The target is an archaeal flagella cluster protein, or possibly one domain of it: MASVENIDEMKSYLTPREENEMTASYQNTTSIACPVCEESFDYLVVCKRPETSLSLGKVMNLCTVTNEDGRLFLFTHE

The starting binder is a nanobody (VHH) of 120 residues: QVQLQESGGGLVQPGGSLRLSCAASGSISDINLMGWYRQTPGNQRELVATIYSFGLKLYADSLKGRFTISRENAENTVYLQMNSLKPEDTAIYYCKYLFGTPSGRSESYWGQGTQVTVSS

Predicted structure:
Amino acid sequence: MASVENIDEMKSYLTPREENEMTASYQNTTSIACPVCEESFDYLVVCKRPETSLSLGKVMNLCTVTNEDGRLFLFTHE
Amino acid sequence: QVQLQESGGGLVQPGGSLRLSCAASGSISDINLMGWYRQTPGNQRELVATIYSFGLKLYADSLKGRFTISRENAENTVYLQMNSLKPEDTAIYYCKYLFGTPSGRSESYWGQGTQVTVSS
């Protein structure tokens, strides 16, 4: 398992899309490589709560990391 | 093209410290990922730590606290500070430079590797 520091810096390079009380999503419009698998990702999803629901629309791979505070971040790969 | 120049490996006693350096030159992208992987004979390279040009860091959990990655963007150089070294840290340490492309595929370059040996 791997952990990240300073992940909020990445948001400056992404395009905010949807936000609700459970999650915030950011689109990767700058072709940034995923920190986990090192391939380009589609969206960063910030999980605001210890439990959440996601609708992905299709089967896809998810890479996961946690930050210093234990918050979960998901990188989607179509 | 990107060229990587590694330095700082060597022989050290248990409990000691080493600082690895890797400088990237050539066609350097604004957004890139650099870092360190290590390999022992008969095993695959494993993540040690990586850092983006914008400062996001990723560590293997087992090494967090003992190893610290940092970078100096003006010289496109990353450093790995390795403290409290143990014999199991003995490996060849490889620098990697990676960036994403508009096609969605990443491109990467590897250094030649530098030996770190932790022994009494």

The site combines the target's N-terminal strand (A2 to E5), the helix after it (I7, E9, M10, Y13) and loop residues between S31 and S40. The binder's CDR2 pairs with the strand through backbone hydrogen bonds and rests side chains against the helix and target P35. CDR1 meets target Y13 and I32, while CDR3 reaches target E38 to S40. Numbering is sequential along each chain and follows no antibody scheme.

All structures and outcomes here are computed, and none has been checked by experiment. Each round edits the best binder so far, the incumbent, and is compared with it. Edits carry forward only when they bring a predicted gain.

## Round 1: positions 56 and 59

L to W at position 56 and Y to N at position 59, both in CDR2, give a large predicted loss. Binder L56 sits among target V4, N6, I7 and M10, whereas tryptophan leaves V4 and reaches as far as V65 and F75. The backbone bonds from binder positions 57 and 59 to target E5 and S3 disappear, suggesting that extra packing cannot make up for broken strand pairing.

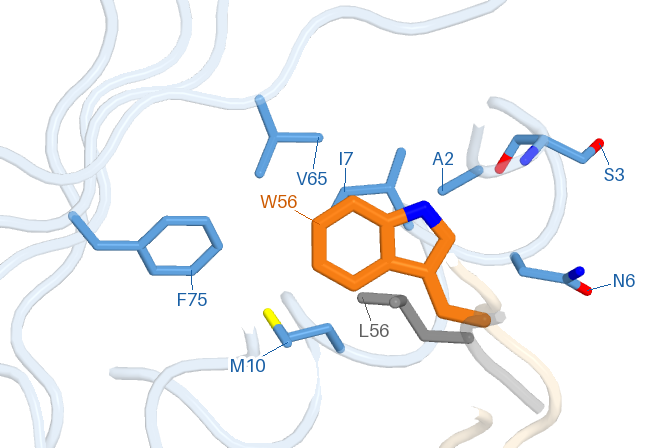
L to W at position 56, with the old side chain gray, the new one orange, and target residues including I7, M10, V65 and F75 blue. Only one of the repeated predictions is pictured each time, with dashes for its possible hydrogen bonds; some don't hold up in repeat predictions, and the text doesn't count them.

## Round 2: positions 58 and 100

With L to N at position 58 and G to P at position 100, predicted affinity falls. Binder L58 lies against target A2, S3, V4 and P35. Asparagine keeps V4 and hydrogen-bonds to the P35 backbone, probably a poor trade for nonpolar packing. In CDR3, proline loses glycine's faint contact with target S31 and A33 and may share the blame.

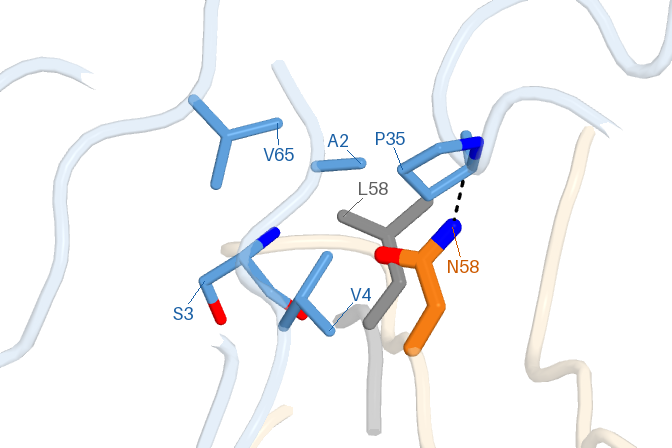
L to N at position 58, beside target A2, S3, V4 and P35.

## Round 3: positions 55 and 56

G to E at position 55 and L to I at position 56 leave predicted affinity about the same. Binder position 55 loses its backbone bond to target N6, while isoleucine keeps target N6, I7 and M10 and exchanges V4 for E9. An aliphatic side chain of leucine's size seems acceptable here.

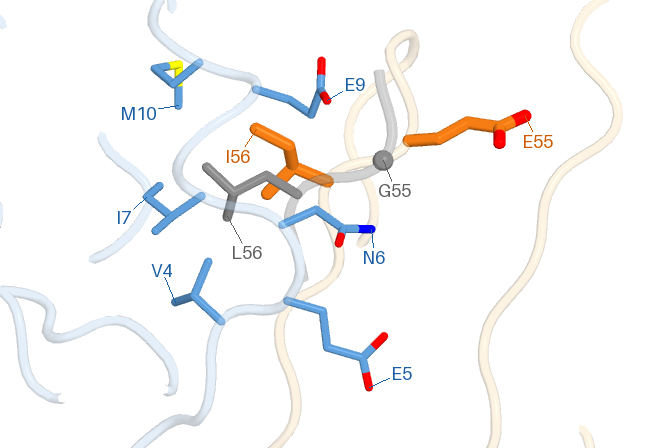
G to E at position 55 and L to I at position 56, near target N6, I7, E9 and M10.

## Round 4: positions 58 and 100

L to Y at position 58 with G to N at position 100 is predicted to destabilize the complex severely. The variant cannot be placed reliably, so its contacts are unknown. Tyrosine may be too large for leucine's space between the target's strand and P35.

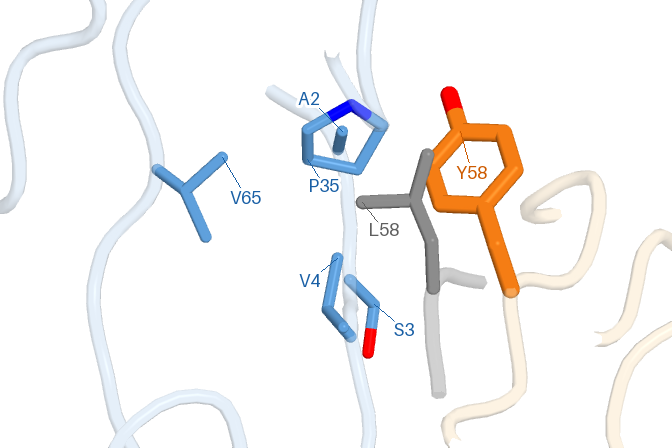
L to Y at position 58, with target A2, S3, V4 and P35.

## Round 5: positions 98 and 100

In CDR3, L to I at position 98 and G to A at position 100 make no clear predicted difference. Isoleucine lies against target E38 as leucine does, and alanine, like glycine, only grazes the target loop around S31 and A33. These conservative edits largely preserve the interface.

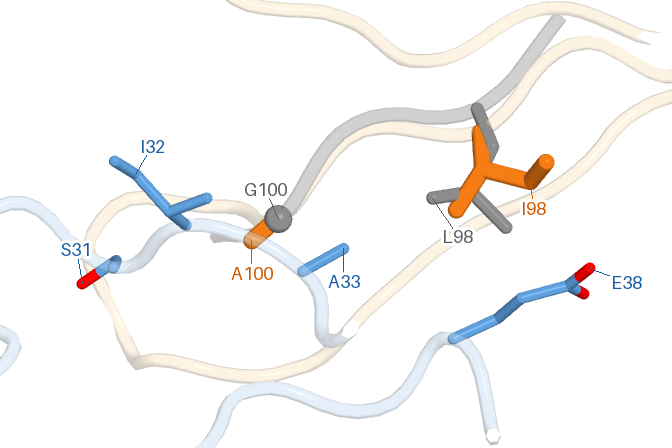
L to I at position 98 and G to A at position 100, near target S31, I32, A33 and E38.

## Round 6: positions 56 and 58

Predicted affinity falls sharply after L to E at position 56 and L to H at position 58. No dependable binding geometry emerges. The two leucines cover a largely nonpolar target patch that includes V4, I7, M10 and P35, where burying charged or polar groups is probably costly.

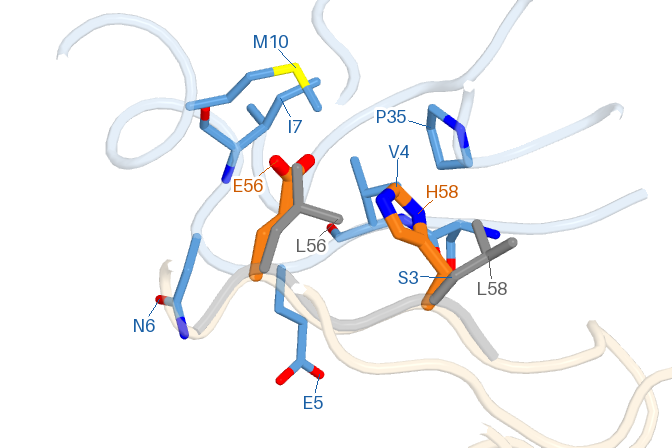
L to E at position 56 and L to H at position 58, laid onto the incumbent's pose beside target V4, I7, M10 and P35.

## Round 7: positions 56 and 98

The variant with L to F at position 56 and L to Y at position 98 is expected to be a weaker binder. Phenylalanine gives up target N6 and picks up E5 and F75, while tyrosine adds target A33 to the existing E38 contact. The new contacts do not explain the loss, though crowding by either ring is possible.

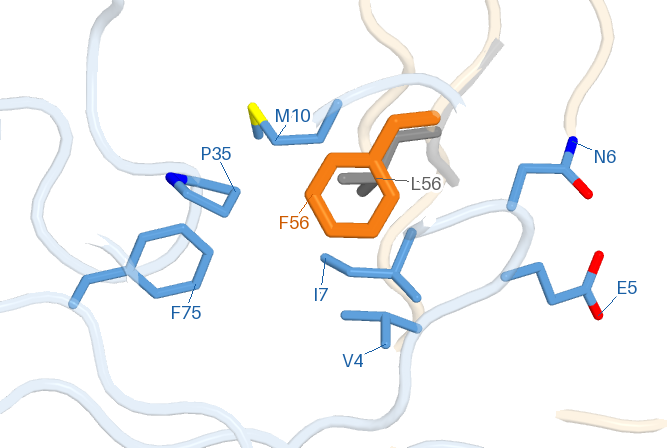
L to F at position 56, among target V4, E5, I7, M10 and F75.

## Round 8: position 56

On its own, L to Y at position 56 brings a large predicted loss. Leucine's fit against target V4, N6, I7 and M10 gives way to a complex too uncertain to interpret. This isolates position 56 as sensitive, plausibly because a bulky ring with a polar tip fits that patch poorly.

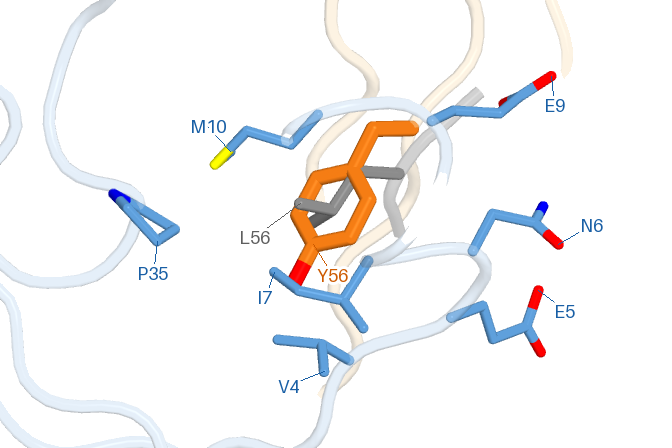
L to Y at position 56, with target V4, N6, I7 and M10.

## Round 9: positions 31 and 52

I to F at position 31 and Y to R at position 52 are predicted to destabilize the complex greatly, leaving no trustworthy placement. In the incumbent, CDR1's I31 touches target Y13 and I32, and CDR2's Y52 lies against target M10 and P35 while bonding to the A33 backbone. Added bulk at the first position or buried charge at the second could be responsible.

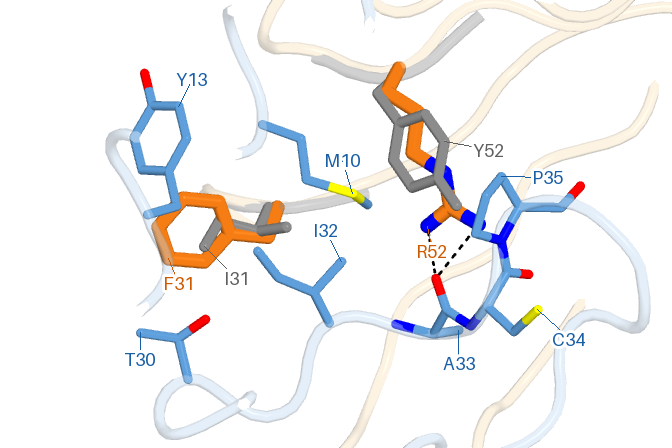
I to F at position 31 and Y to R at position 52, near target M10, Y13, I32 and P35.

## Round 10: position 31

I to V at position 31 gives a predicted gain, and this variant becomes the incumbent. Valine keeps target Y13 and I32 with a smaller side chain. Elsewhere, binder L58 loses target A2 and S3, and binder Y59 loses its backbone bond to target S3, so the contacts offer no clear reason for the gain.

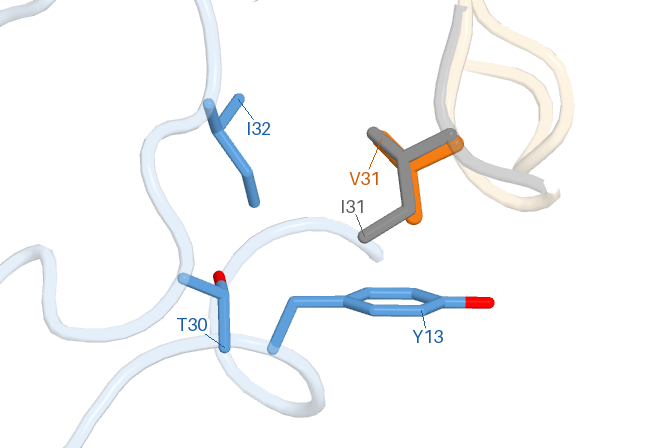
I to V at position 31, beside target Y13, T30 and I32.

## Round 11: positions 58 and 59

With L to V at position 58 and Y to F at position 59, predicted affinity rises, and both edits are kept. Valine retains target V4 and P35, and phenylalanine restores backbone pairing with target S3 while resting against E5. Binder Y52 leaves target M10 but gains a bond to the target's C34 backbone. CDR2 may sit better overall, although neither edit can be credited alone.

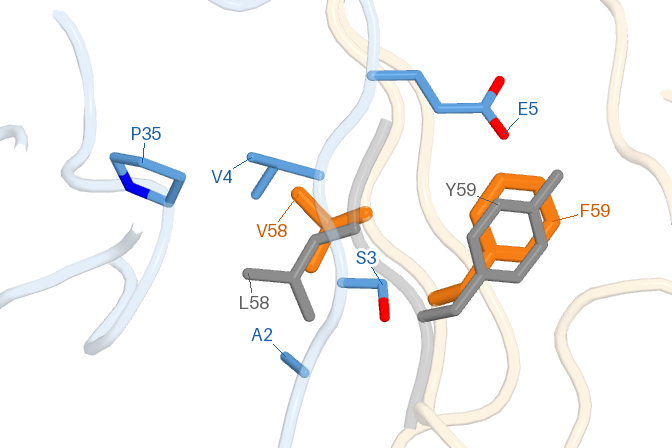
L to V at position 58 and Y to F at position 59, with target S3, V4, E5 and P35.

## Round 12: positions 56 and 58

L to F at position 56 plus V to P at position 58 is expected to make a much weaker binder. Phenylalanine adds target V4 and E5 to leucine's contacts, but proline loses target V4 and keeps only P35. The bond from binder Y52 to target C34 also goes. Ring bulk or proline's constrained backbone may unsettle CDR2.

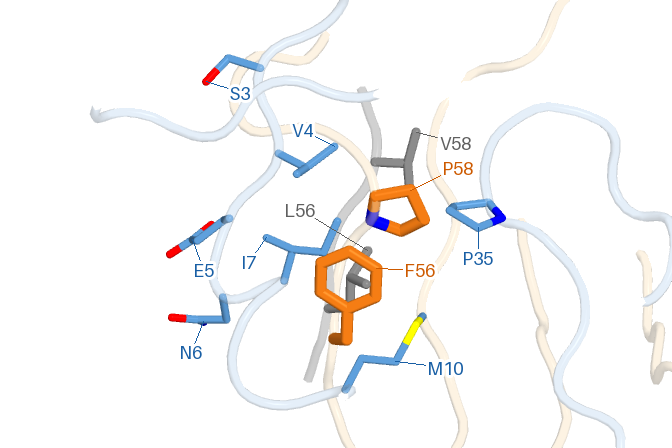
L to F at position 56 and V to P at position 58, near target V4, E5, M10 and P35.

## Round 13: positions 33 and 98

A large predicted loss follows L to E at position 33, in CDR1, and L to D at position 98. The complex cannot be modelled with confidence. Both leucines lie near target E38, so repulsion between the new carboxylates and that glutamate is a reasonable explanation.

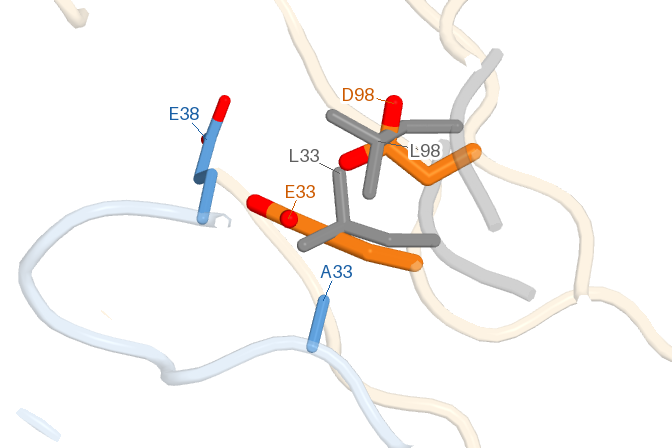
L to E at position 33 and L to D at position 98, laid onto the incumbent's pose near target A33 and E38.

## Round 14: positions 98 and 103

L to G at position 98 and S to G at position 103 are predicted to stabilize the complex, and both join the incumbent. Position 98 lets go of target E38, which binder L33 now covers. Position 103, previously without a steady partner, brushes target S40, and backbone pairing with S40 shifts from binder G104 to R105. Together, the glycines may let CDR3 settle more comfortably against the target loop.

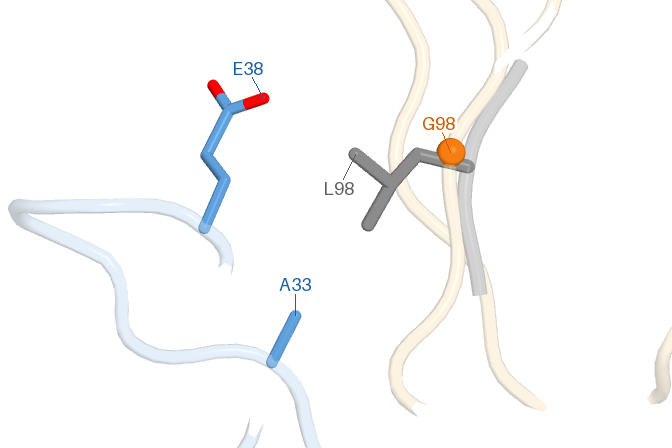
L to G at position 98, beside target A33 and E38.

## Round 15: positions 100 and 105

G to N at position 100 and R to K at position 105 produce a predicted loss. Asparagine firms up glycine's light contact with target S31 and A33, bonding to the S31 backbone. However, binder positions 101, 104 and 105 lose their backbone bonds to target S40, which may matter more than the new contacts.

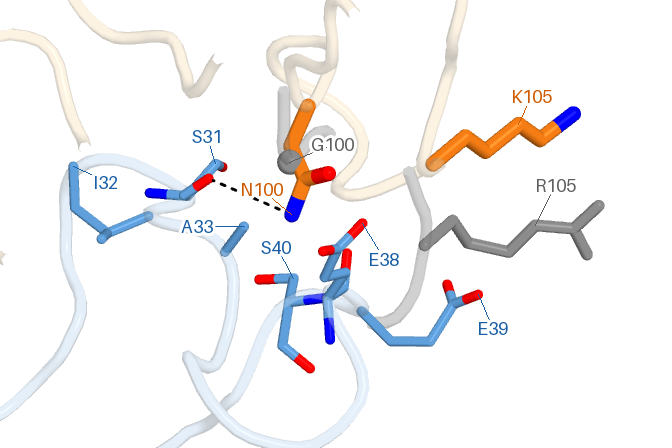
G to N at position 100 and R to K at position 105, with target S31, A33, E39 and S40.

## Round 16: positions 33 and 101

Predicted affinity holds roughly steady with L to Y at position 33 and T to N at position 101, so the incumbent stays. Tyrosine keeps leucine's contact with target E38, hydrogen-bonds to it and reaches target A33, without evident benefit. Position 101 still bonds to target S40 through its backbone, which may explain why either side chain serves.

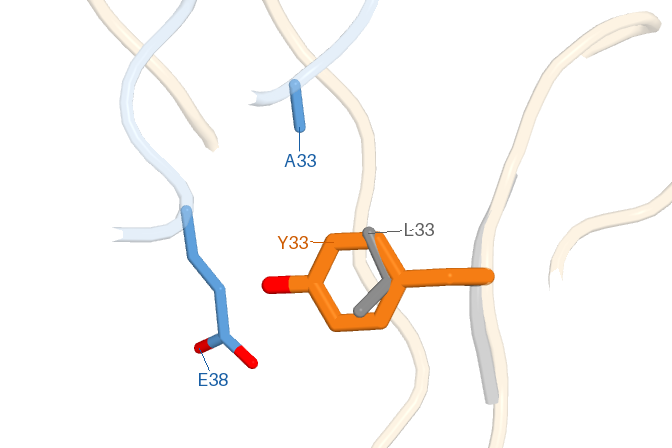
L to Y at position 33, next to target A33 and E38.

## Round 17: positions 58 and 59

After V to N at position 58 and F to Y at position 59, predicted affinity falls steeply. Position 59 keeps its contacts with target S3 and E5. Asparagine keeps target V4 but, as in round 2, replaces packing against P35 with a bond to its backbone, and binder Y52 loses its bond to target C34. Polarity at position 58 is the likelier cause, though it is not tested alone.

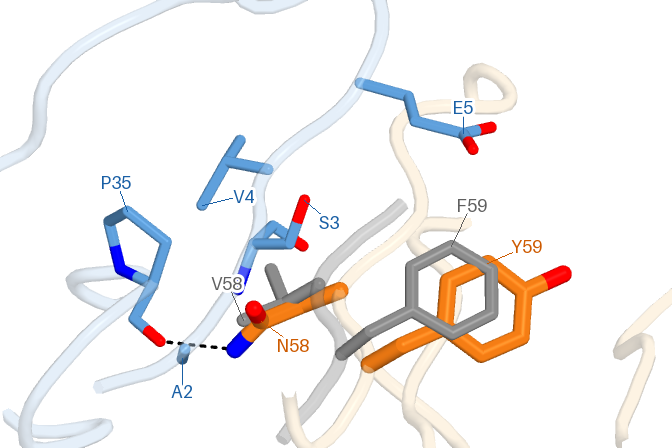
V to N at position 58 and F to Y at position 59, near target S3, V4, E5 and P35.

## The resulting design

The best design is the incumbent from round 14: QVQLQESGGGLVQPGGSLRLSCAASGSISDVNLMGWYRQTPGNQRELVATIYSFGLKVFADSLKGRFTISRENAENTVYLQMNSLKPEDTAIYYCKYGFGTPGGRSESYWGQGTQVTVSS

It carries I to V at position 31, L to V at position 58, Y to F at position 59, L to G at position 98 and S to G at position 103. Its interface is modelled with confidence, and it is expected to be a much stronger binder than the starting nanobody.

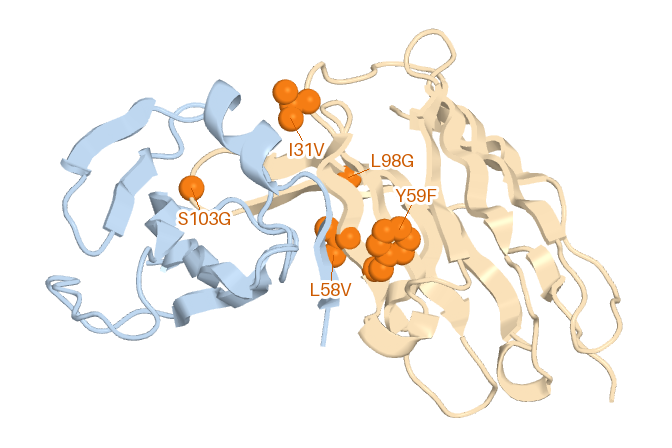
The whole final complex, with the target pale blue, the binder pale orange and the side chains that differ from the start as orange spheres.

## What the target wants

The predictions favor a CDR2 that pairs with the target's strand through the backbone at positions 57 and 59, with modest aliphatic side chains alongside: leucine or isoleucine at 56, and valine at 58 together with phenylalanine at 59. Binder Y52 and F54 supply aromatic packing against the target's loop and helix, although neither is tested alone. At position 31, valine is preferred to isoleucine against target Y13 and I32.

Around target E38, the favored design keeps a salt bridge from binder K96, a hydrogen bond from binder Y37 and packing from position 33, where leucine or tyrosine serves. Its CDR3, with glycines at 98 and 103, holds target E39 and S40 largely through backbone bonds.

The predictions disfavor aromatic or acidic residues at 56; polar residues, aromatics or proline at 58; acids facing target E38; and edits that pull CDR3 off target S40. Phenylalanine at 31 combined with arginine at 52 also fares badly. Only tyrosine at 56 is shown to be unfavorable by itself, so the other cautions rest on paired edits.